# A minibinder against a Bacteroidota/Chlorobiota N-acetyltransferase

A phenylalanine at the end of a β-strand marks this site on an N-acetyltransferase from the Bacteroidota/Chlorobiota group. It shares the strands with other hydrophobic side chains, while neighbouring loops supply a tyrosine and several charged groups.

Target sequence: MANPPPFDVEIDKLTRSIENAISGDSFKTQTLELTTNDLKRLKKSEWLFDWKSEVKQVDKTVYKLVILENTSIIQGLISLQDRGDHIFMALIESSKFNRGAEKVYLGVPGNLVAFACKLSFDKGYGGYVSFESKTKLKEHYQKSLGAHVLFGNVMALDTKAAHKLIHQYFPEN

Starting design, a 74-residue helical minibinder: MKNEELGDLQIMITYYLRKSGLDKIANGVIAFIKKNPDIEISDKLYEKIVDLIKEMYKNPETFLEKFIKLIESN

Co-folded model of the target and the binder:
Amino acid sequence: MANPPPFDVEIDKLTRSIENAISGDSFKTQTLELTTNDLKRLKKSEWLFDWKSEVKQVDKTVYKLVILENTSIIQGLISLQDRGDHIFMALIESSKFNRGAEKVYLGVPGNLVAFACKLSFDKGYGGYVSFESKTKLKEHYQKSLGAHVLFGNVMALDTKAAHKLIHQYFPEN
Amino acid sequence: MKNEELGDLQIMITYYLRKSGLDKIANGVIAFIKKNPDIEISDKLYEKIVDLIKEMYKNPETFLEKFIKLIESN
Repeated sequence: MANPPPFDVEIDKLTRSIENAISGDSFKTQTLELTTNDLKRLKKSEWLFDWKSEVKQVDKTVYKLVILENTSIIQGLISLQDRGDHIFMALIESSKFNRGAEKVYLGVPGNLVAFACKLSFDKGYGGYVSFESKTKLKEHYQKSLGAHVLFGNVMALDTKAAHKLIHQYFPEN
Repeated sequence: MKNEELGDLQIMITYYLRKSGLDKIANGVIAFIKKNPDIEISDKLYEKIVDLIKEMYKNPETFLEKFIKLIESN
């Protein structure tokens, strides 16, 4: 498979959960592996990227963000690859209804990135996560995620940045 | 110098190696660092490692040996 497109998602808000963009109401979420049943229900009209192909990639796992009480509605997707020393975020996408000026929920991409950081800590990689950014968005990710440029358009979150996101999205019990 | 700089370097090295189809060499770099958790990288060593990465495309098969030798000599 050809390289996935660079990250072109806006980090709109860093929240502990996702928030309804109109009411401000917060909803607890969880991040789960995408199931076979989920794959059958993915519509090309609602997703820009070919997630069915992405699931088939070697050493990649696709995760879905869902509201805790409503796991059948996918809020966003992320593809993560364990590279043996860190987690690579291969692809990210908010659902159609969470994109643009009329998005239903805020905080979807930030939740998915925070989950990647949590996975990196769980695997013993110190929270390290990397991804490829569009050139125009590098400063945006530096400000919103605390990411830094490694080289070219490849960016990373180091332990400090990942720890900050984890505290915001997955506080200690 | 710091764990963060070593992490960045490791990702840079393995990214280029994997992009070149040299996954076995990339795994070797990871294994070496994992077995040597007390590696300290001075500013001078860091610059030498970056120079080695810039020249990797010439002889990528020898990168691991050169990387280890560079670390052990400093």

The structures and outcomes described here are all computed predictions, and none was verified by experiment.

At the start, that phenylalanine, target Phe151, met Met12, Tyr15 and Tyr16 on the binder's first helix. The same helix reached target Tyr128 through Glu4 at one end and target Arg83 through Arg18 at the other. Every change below was made in the binder, and each mutant was built on and compared with the running best.

1. Y15R reduced predicted binding relative to the starting design. Binder Tyr15 had rested against target Phe151 and Val154, and with arginine there the binder could not be placed reliably. A charged, flexible side chain was probably a poor substitute for an aromatic ring on this hydrophobic surface.

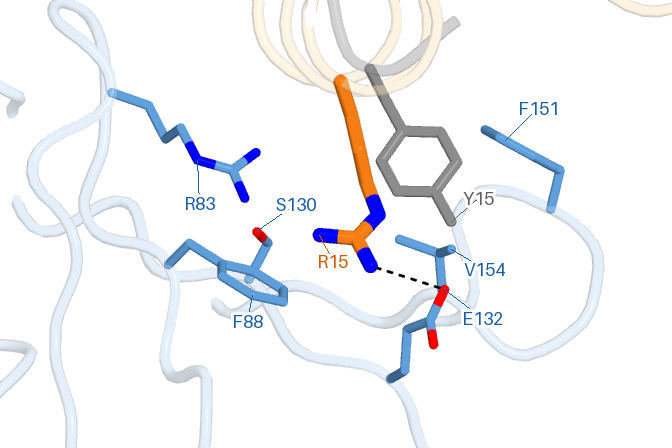
Y15R near target Phe88, Phe151 and Val154, with the old side chain in gray, the new one in orange and target residues in blue. Here and below, any dashes link polar atoms that lie close in one sampled model; the text goes by what most predictions agree on, which may be fewer bonds.

2. I11N underperformed in silico. Binder Ile11, midway along the first helix, had nestled among target His86, Tyr128 and Leu150, whereas the mutant's binding mode was uncertain. Asparagine likely brought an amide that needed hydrogen-bond partners into a spot better suited to hydrocarbon. The starting design remained the running best.

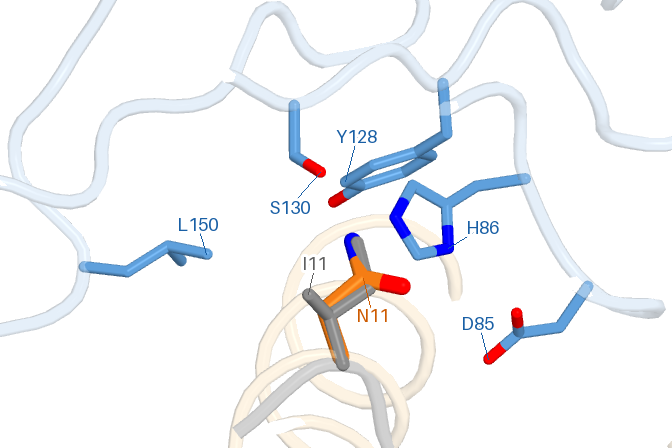
I11N laid onto the earlier design's pose, beside target His86, Tyr128 and Leu150.

3. With D8R, the modelled interface improved greatly. Binder Asp8 had hydrogen-bonded to target Tyr128 and His148 while lying against His148 and Leu150. Arginine gave up those bonds, kept the packing and reached target Asp158 to form a salt bridge. Further along the helix, binder Thr14 gained a hydrogen bond to target Asp85, and binder Tyr15 gained contact with target Phe88 and Ser130. A positive charge plausibly suited a corner where binder Glu4 already sat near the acidic Asp158. D8R was carried forward.

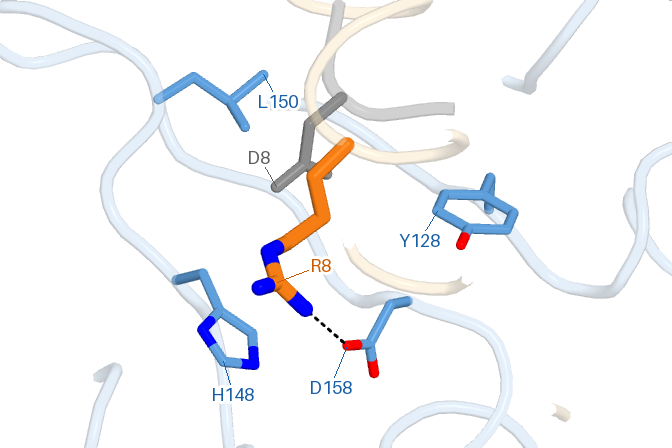
D8R with target Tyr128, His148, Leu150 and Asp158.

4. E4G was expected to reduce affinity sharply. In the running best, binder Glu4 leaned on target Asp158 and hydrogen-bonded to the backbone of target Lys160. Glycine retained only the bond from its own backbone to target Tyr128. Binder Arg8 also lost its packing against target Asp158, as did binder Tyr15 against target Ser130. The missing contacts, perhaps with a less stable helix, seemed to outweigh any relief from separating two negative charges.

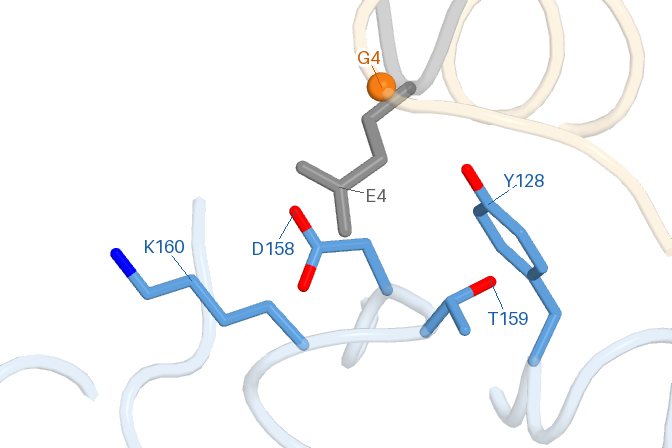
E4G with target Tyr128, Asp158, Thr159 and Lys160.

5. The modelled interface deteriorated severely with R18Y. Binder Arg18, late in the first helix, had lain along target Arg83 and hydrogen-bonded to its backbone. The mutant gave no trustworthy arrangement to inspect, but a rigid ring may have been unable to reproduce arginine's reach and hydrogen bonding.

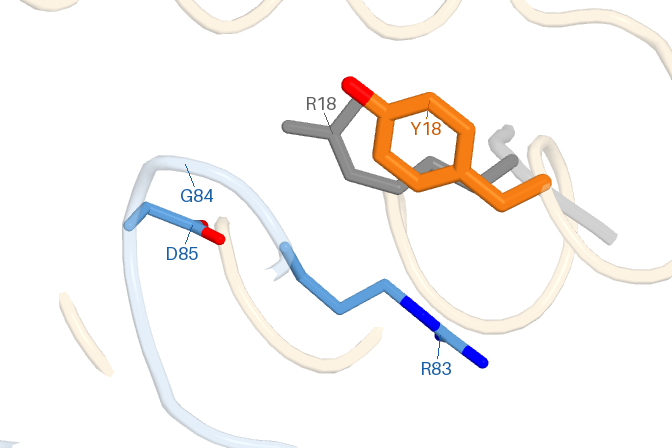
R18Y beside target Arg83, Gly84 and Asp85.

6. R8H underperformed by a wide margin in silico. Histidine still touched target His148 and Asp158 and added contact with Tyr128, but a hydrogen bond to Asp158 replaced the salt bridge. Neither it nor binder Met12 kept contact with target Leu150. A short, mostly neutral side chain apparently could not stand in for a long, positive one.

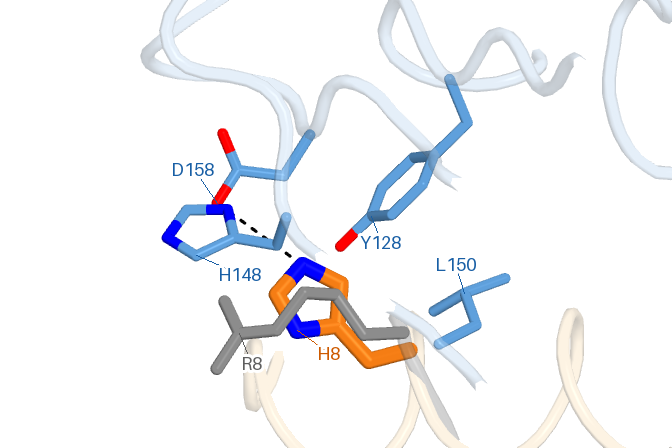
R8H among target Tyr128, His148, Leu150 and Asp158.

7. Predicted binding was reduced by G7I. Binder Gly7, in the first helix, had only grazed target Tyr128, and isoleucine made fuller contact with it. However, the backbone of binder Glu4 lost its hydrogen bond to that tyrosine, and binder Arg8 no longer packed against target His148 and Asp158. Binder Arg18 also came near the like charge of target Arg83. The added bulk may have shifted the helix.

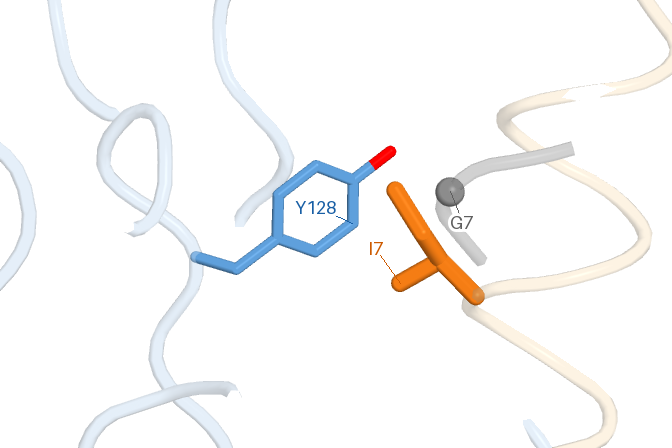
G7I next to target Tyr128.

8. Y15L was expected to reduce affinity. In the running best, binder Tyr15 spanned target Phe88, Ser130, Phe151 and Val154. Leucine kept only Phe151 of these and picked up target His86, while binder Arg8 lost its packing against target Asp158. Hydrophobicity alone seemed insufficient without the breadth of the ring.

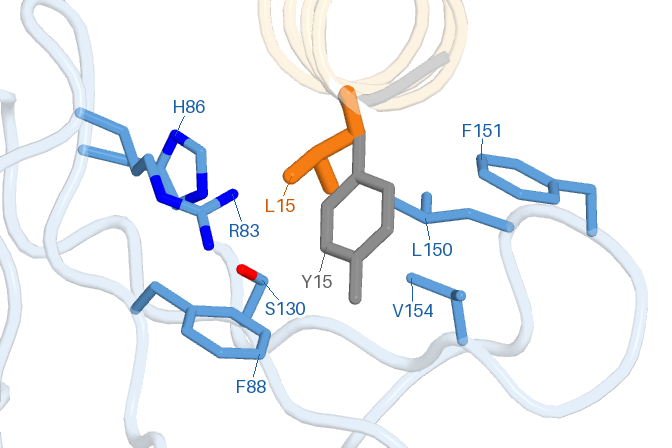
Y15L with target His86, Phe88, Ser130, Phe151 and Val154.

9. I11L greatly reduced predicted binding. Leucine met the same target residues as isoleucine, namely His86, Tyr128 and Leu150. The losses lay elsewhere, as binder Arg8, Tyr15 and Tyr16 stopped packing against target Asp158, Ser130 and Phe151, respectively. Moving the side chain's branch point outward may have altered how the whole helix was seated.

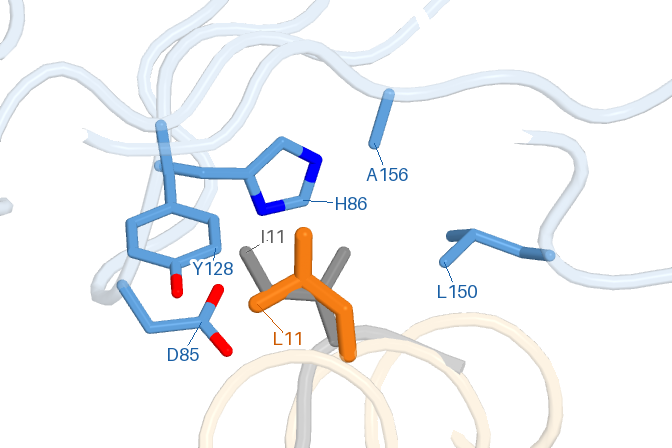
I11L with target His86, Tyr128, Leu150 and Ala156.

10. R18G made the modelled interface deteriorate markedly. Glycine removed the side chain that had touched target Arg83 and bonded to its backbone, and the binder's position became uncertain. Together with the tyrosine mutant, this suggested that arginine's particular interactions mattered, since neither a ring nor an empty space replaced them.

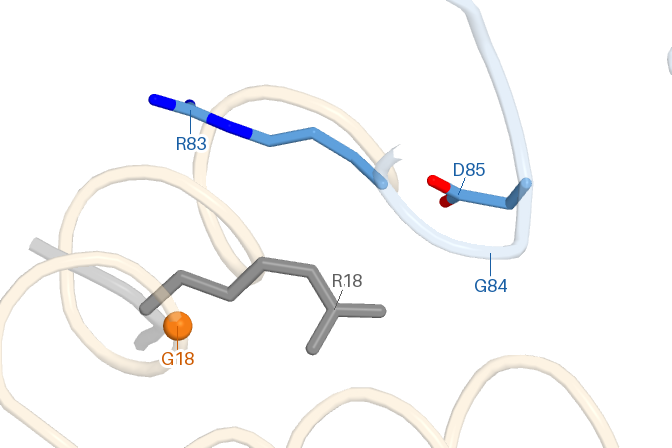
R18G laid onto the earlier design's pose, near target Arg83, Gly84 and Asp85.

11. In silico, G7P underperformed the running best. Proline, like glycine, hardly reached target Tyr128, yet the backbone bond from binder Glu4 to that residue disappeared, as did the packing of binder Arg8 against target His148 and Asp158. Binder Gln10 gained packing against target Asp85, and binder Arg18 approached the positive charge of target Arg83. Proline may have disturbed the helix where it passed close to the target.

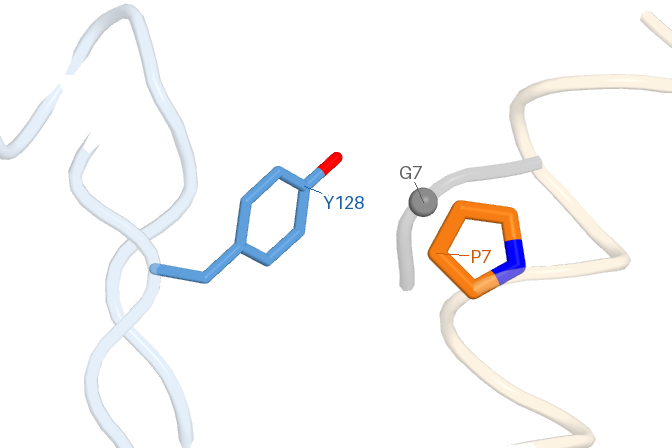
G7P next to target Tyr128.

12. E65D left predicted binding essentially unchanged. This position lay on the binder's fourth helix, where neither glutamate nor aspartate made lasting contact with the target, so shortening the acid presumably mattered little. The change was not kept.

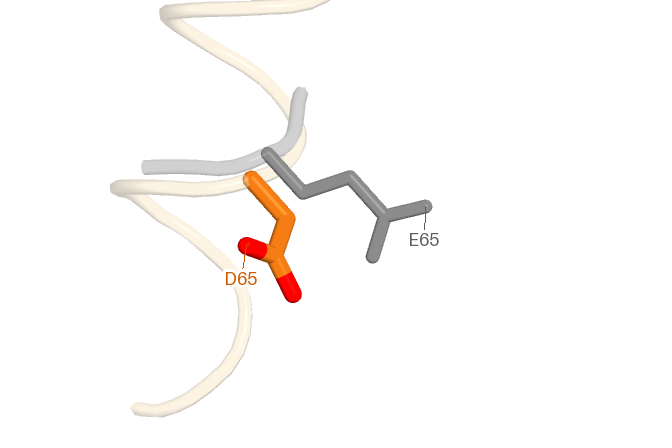
E65D, with no target residue close enough to be drawn.

13. For G7W, predicted binding was strongly reduced. Tryptophan lay against target Tyr128, which glycine had only brushed. As with isoleucine, binder Glu4 lost its backbone bond to that tyrosine, binder Arg8 lost packing against target His148 and Asp158, and binder Arg18 neared the charge of target Arg83. The same losses with three different replacements suggested that the helix needed glycine's small size here.

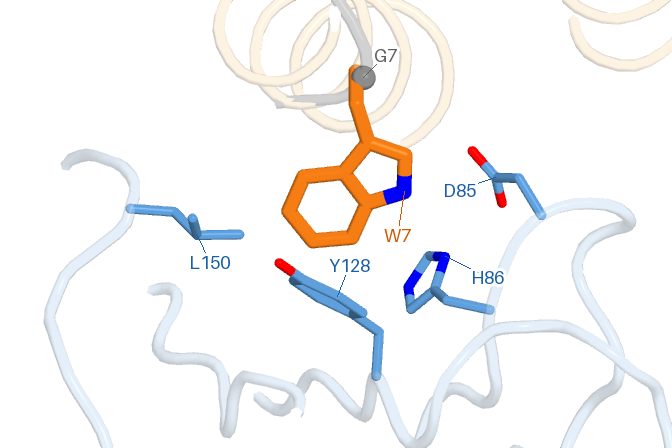
G7W with the old binder laid onto the new pose, near target Asp85, His86, Tyr128 and Leu150.

14. Q10M was expected to reduce affinity substantially. Binder Gln10, in the first helix, had hydrogen-bonded to Asp85 in a target loop. Methionine is similar in length but cannot donate that bond. This was a likely cause, although the mutant's placement was too uncertain to confirm it.

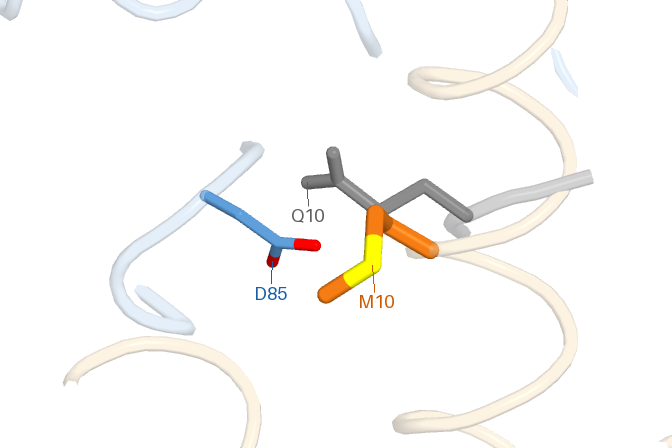
Q10M beside target Asp85.

15. Y15R, now made on the design carrying D8R, underperformed heavily in silico. Binder Tyr15 had covered target Phe88 and Ser130 as well as Phe151 and Val154 in this background, and arginine again yielded no dependable complex. The salt bridge at binder position 8 apparently did not make the aromatic ring dispensable.

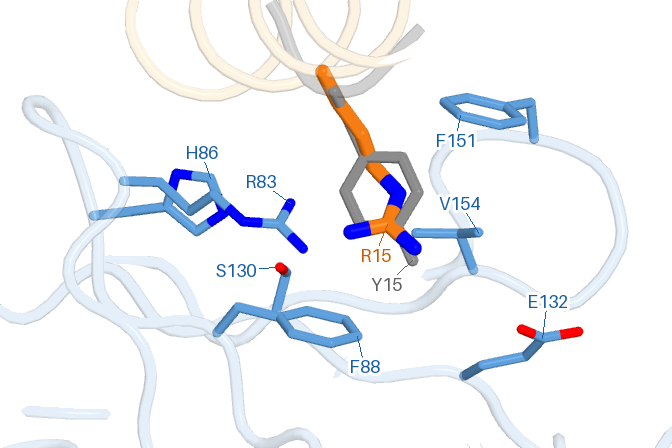
Y15R with target Phe88, Ser130, Glu132, Phe151 and Val154.

16. I11V greatly improved predicted binding. Valine kept isoleucine's contacts with target His86, Tyr128 and Leu150. Binder Tyr16 gained a hydrogen bond to the backbone of target Phe151 and contact with Val154, and binder Glu4 settled against target Lys160, although binder Tyr15 lost contact with target Ser130 and Phe151. Unlike leucine and asparagine, valine shares isoleucine's β-branched shape, and being one carbon smaller may have let the helix sit more snugly. I11V joined D8R in the running best.

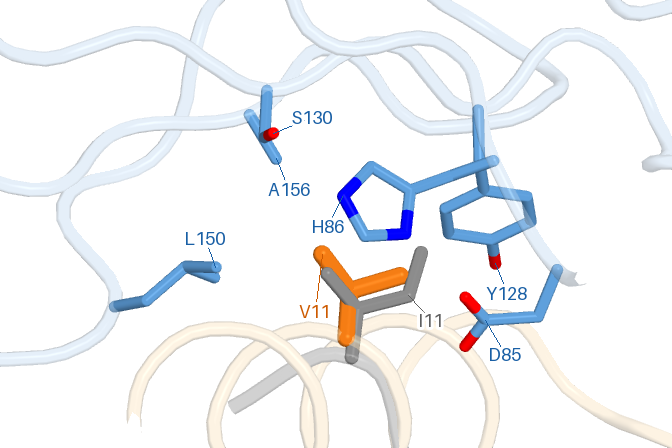
I11V with target His86, Tyr128, Ser130 and Leu150.

17. With V50M, the modelled interface deteriorated. Binder Val50, on the third helix, had touched target Phe151, whereas methionine found no stable contact. Binder Tyr15 regained target Ser130 and Phe151, but binder Tyr16 lost its bond to the Phe151 backbone and its contact with target Val154, and binder Arg8 left target Leu150. The longer side chain may have upset the fit around the phenylalanine, and valine was retained.

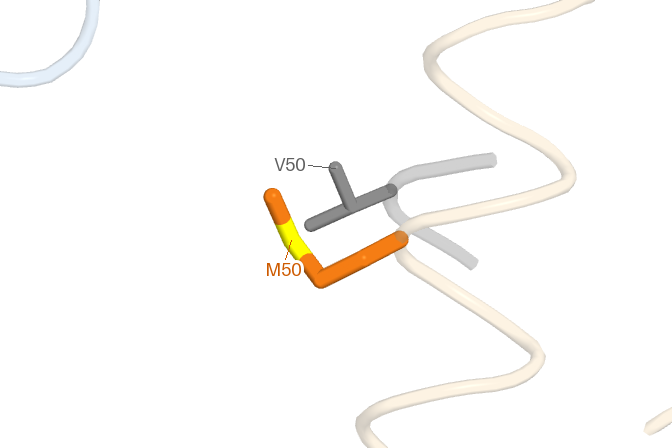
V50M with the old binder laid onto the new pose and no target residue close enough to be drawn.

The best design overall was D8R/I11V, which far outperformed the starting design in silico and had a confidently predicted interface.

Final sequence: MKNEELGRLQVMITYYLRKSGLDKIANGVIAFIKKNPDIEISDKLYEKIVDLIKEMYKNPETFLEKFIKLIESN

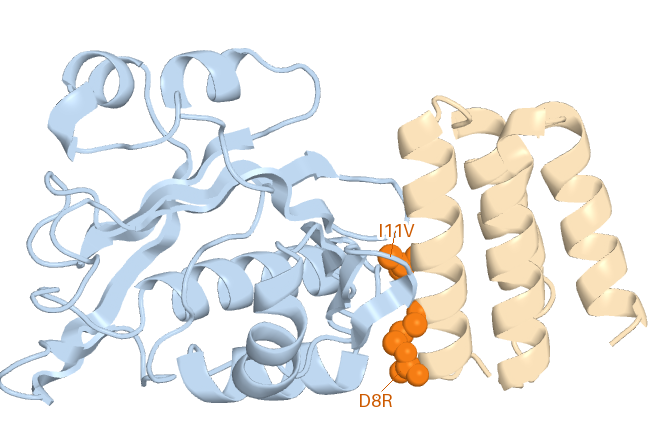
The whole final complex, with the target in pale blue, the binder in pale orange and the D8R/I11V side chains as orange spheres.

The predictions favored a binder that laid one helix across the target's hydrophobic strands and secured it with polar contacts to the loops. In the centre, they preferred a small, β-branched hydrophobic residue at binder position 11, with valine the best of those tried against target His86, Tyr128 and Leu150. They also favored the aromatic ring of binder Tyr15, over target Phe88 and Val154. Target Phe151 was surrounded by binder Met12, Tyr16, Val50, Ile53 and Lys54, though of these only Val50 was tested.

Among the polar contacts, the predictions favored a long, positive side chain at binder position 8 to pair with target Asp158, and a hydrogen-bond donor such as Gln10 facing target Asp85. They also supported keeping binder Glu4 and Arg18, which reached the target backbone at Lys160 and Arg83, respectively. They argued against replacing binder Gly7 beside target Tyr128, putting leucine or asparagine at position 11, giving up the ring at position 15, or lengthening Val50 to methionine. A new local contact was generally not favored when it came at the cost of established contacts along the helix.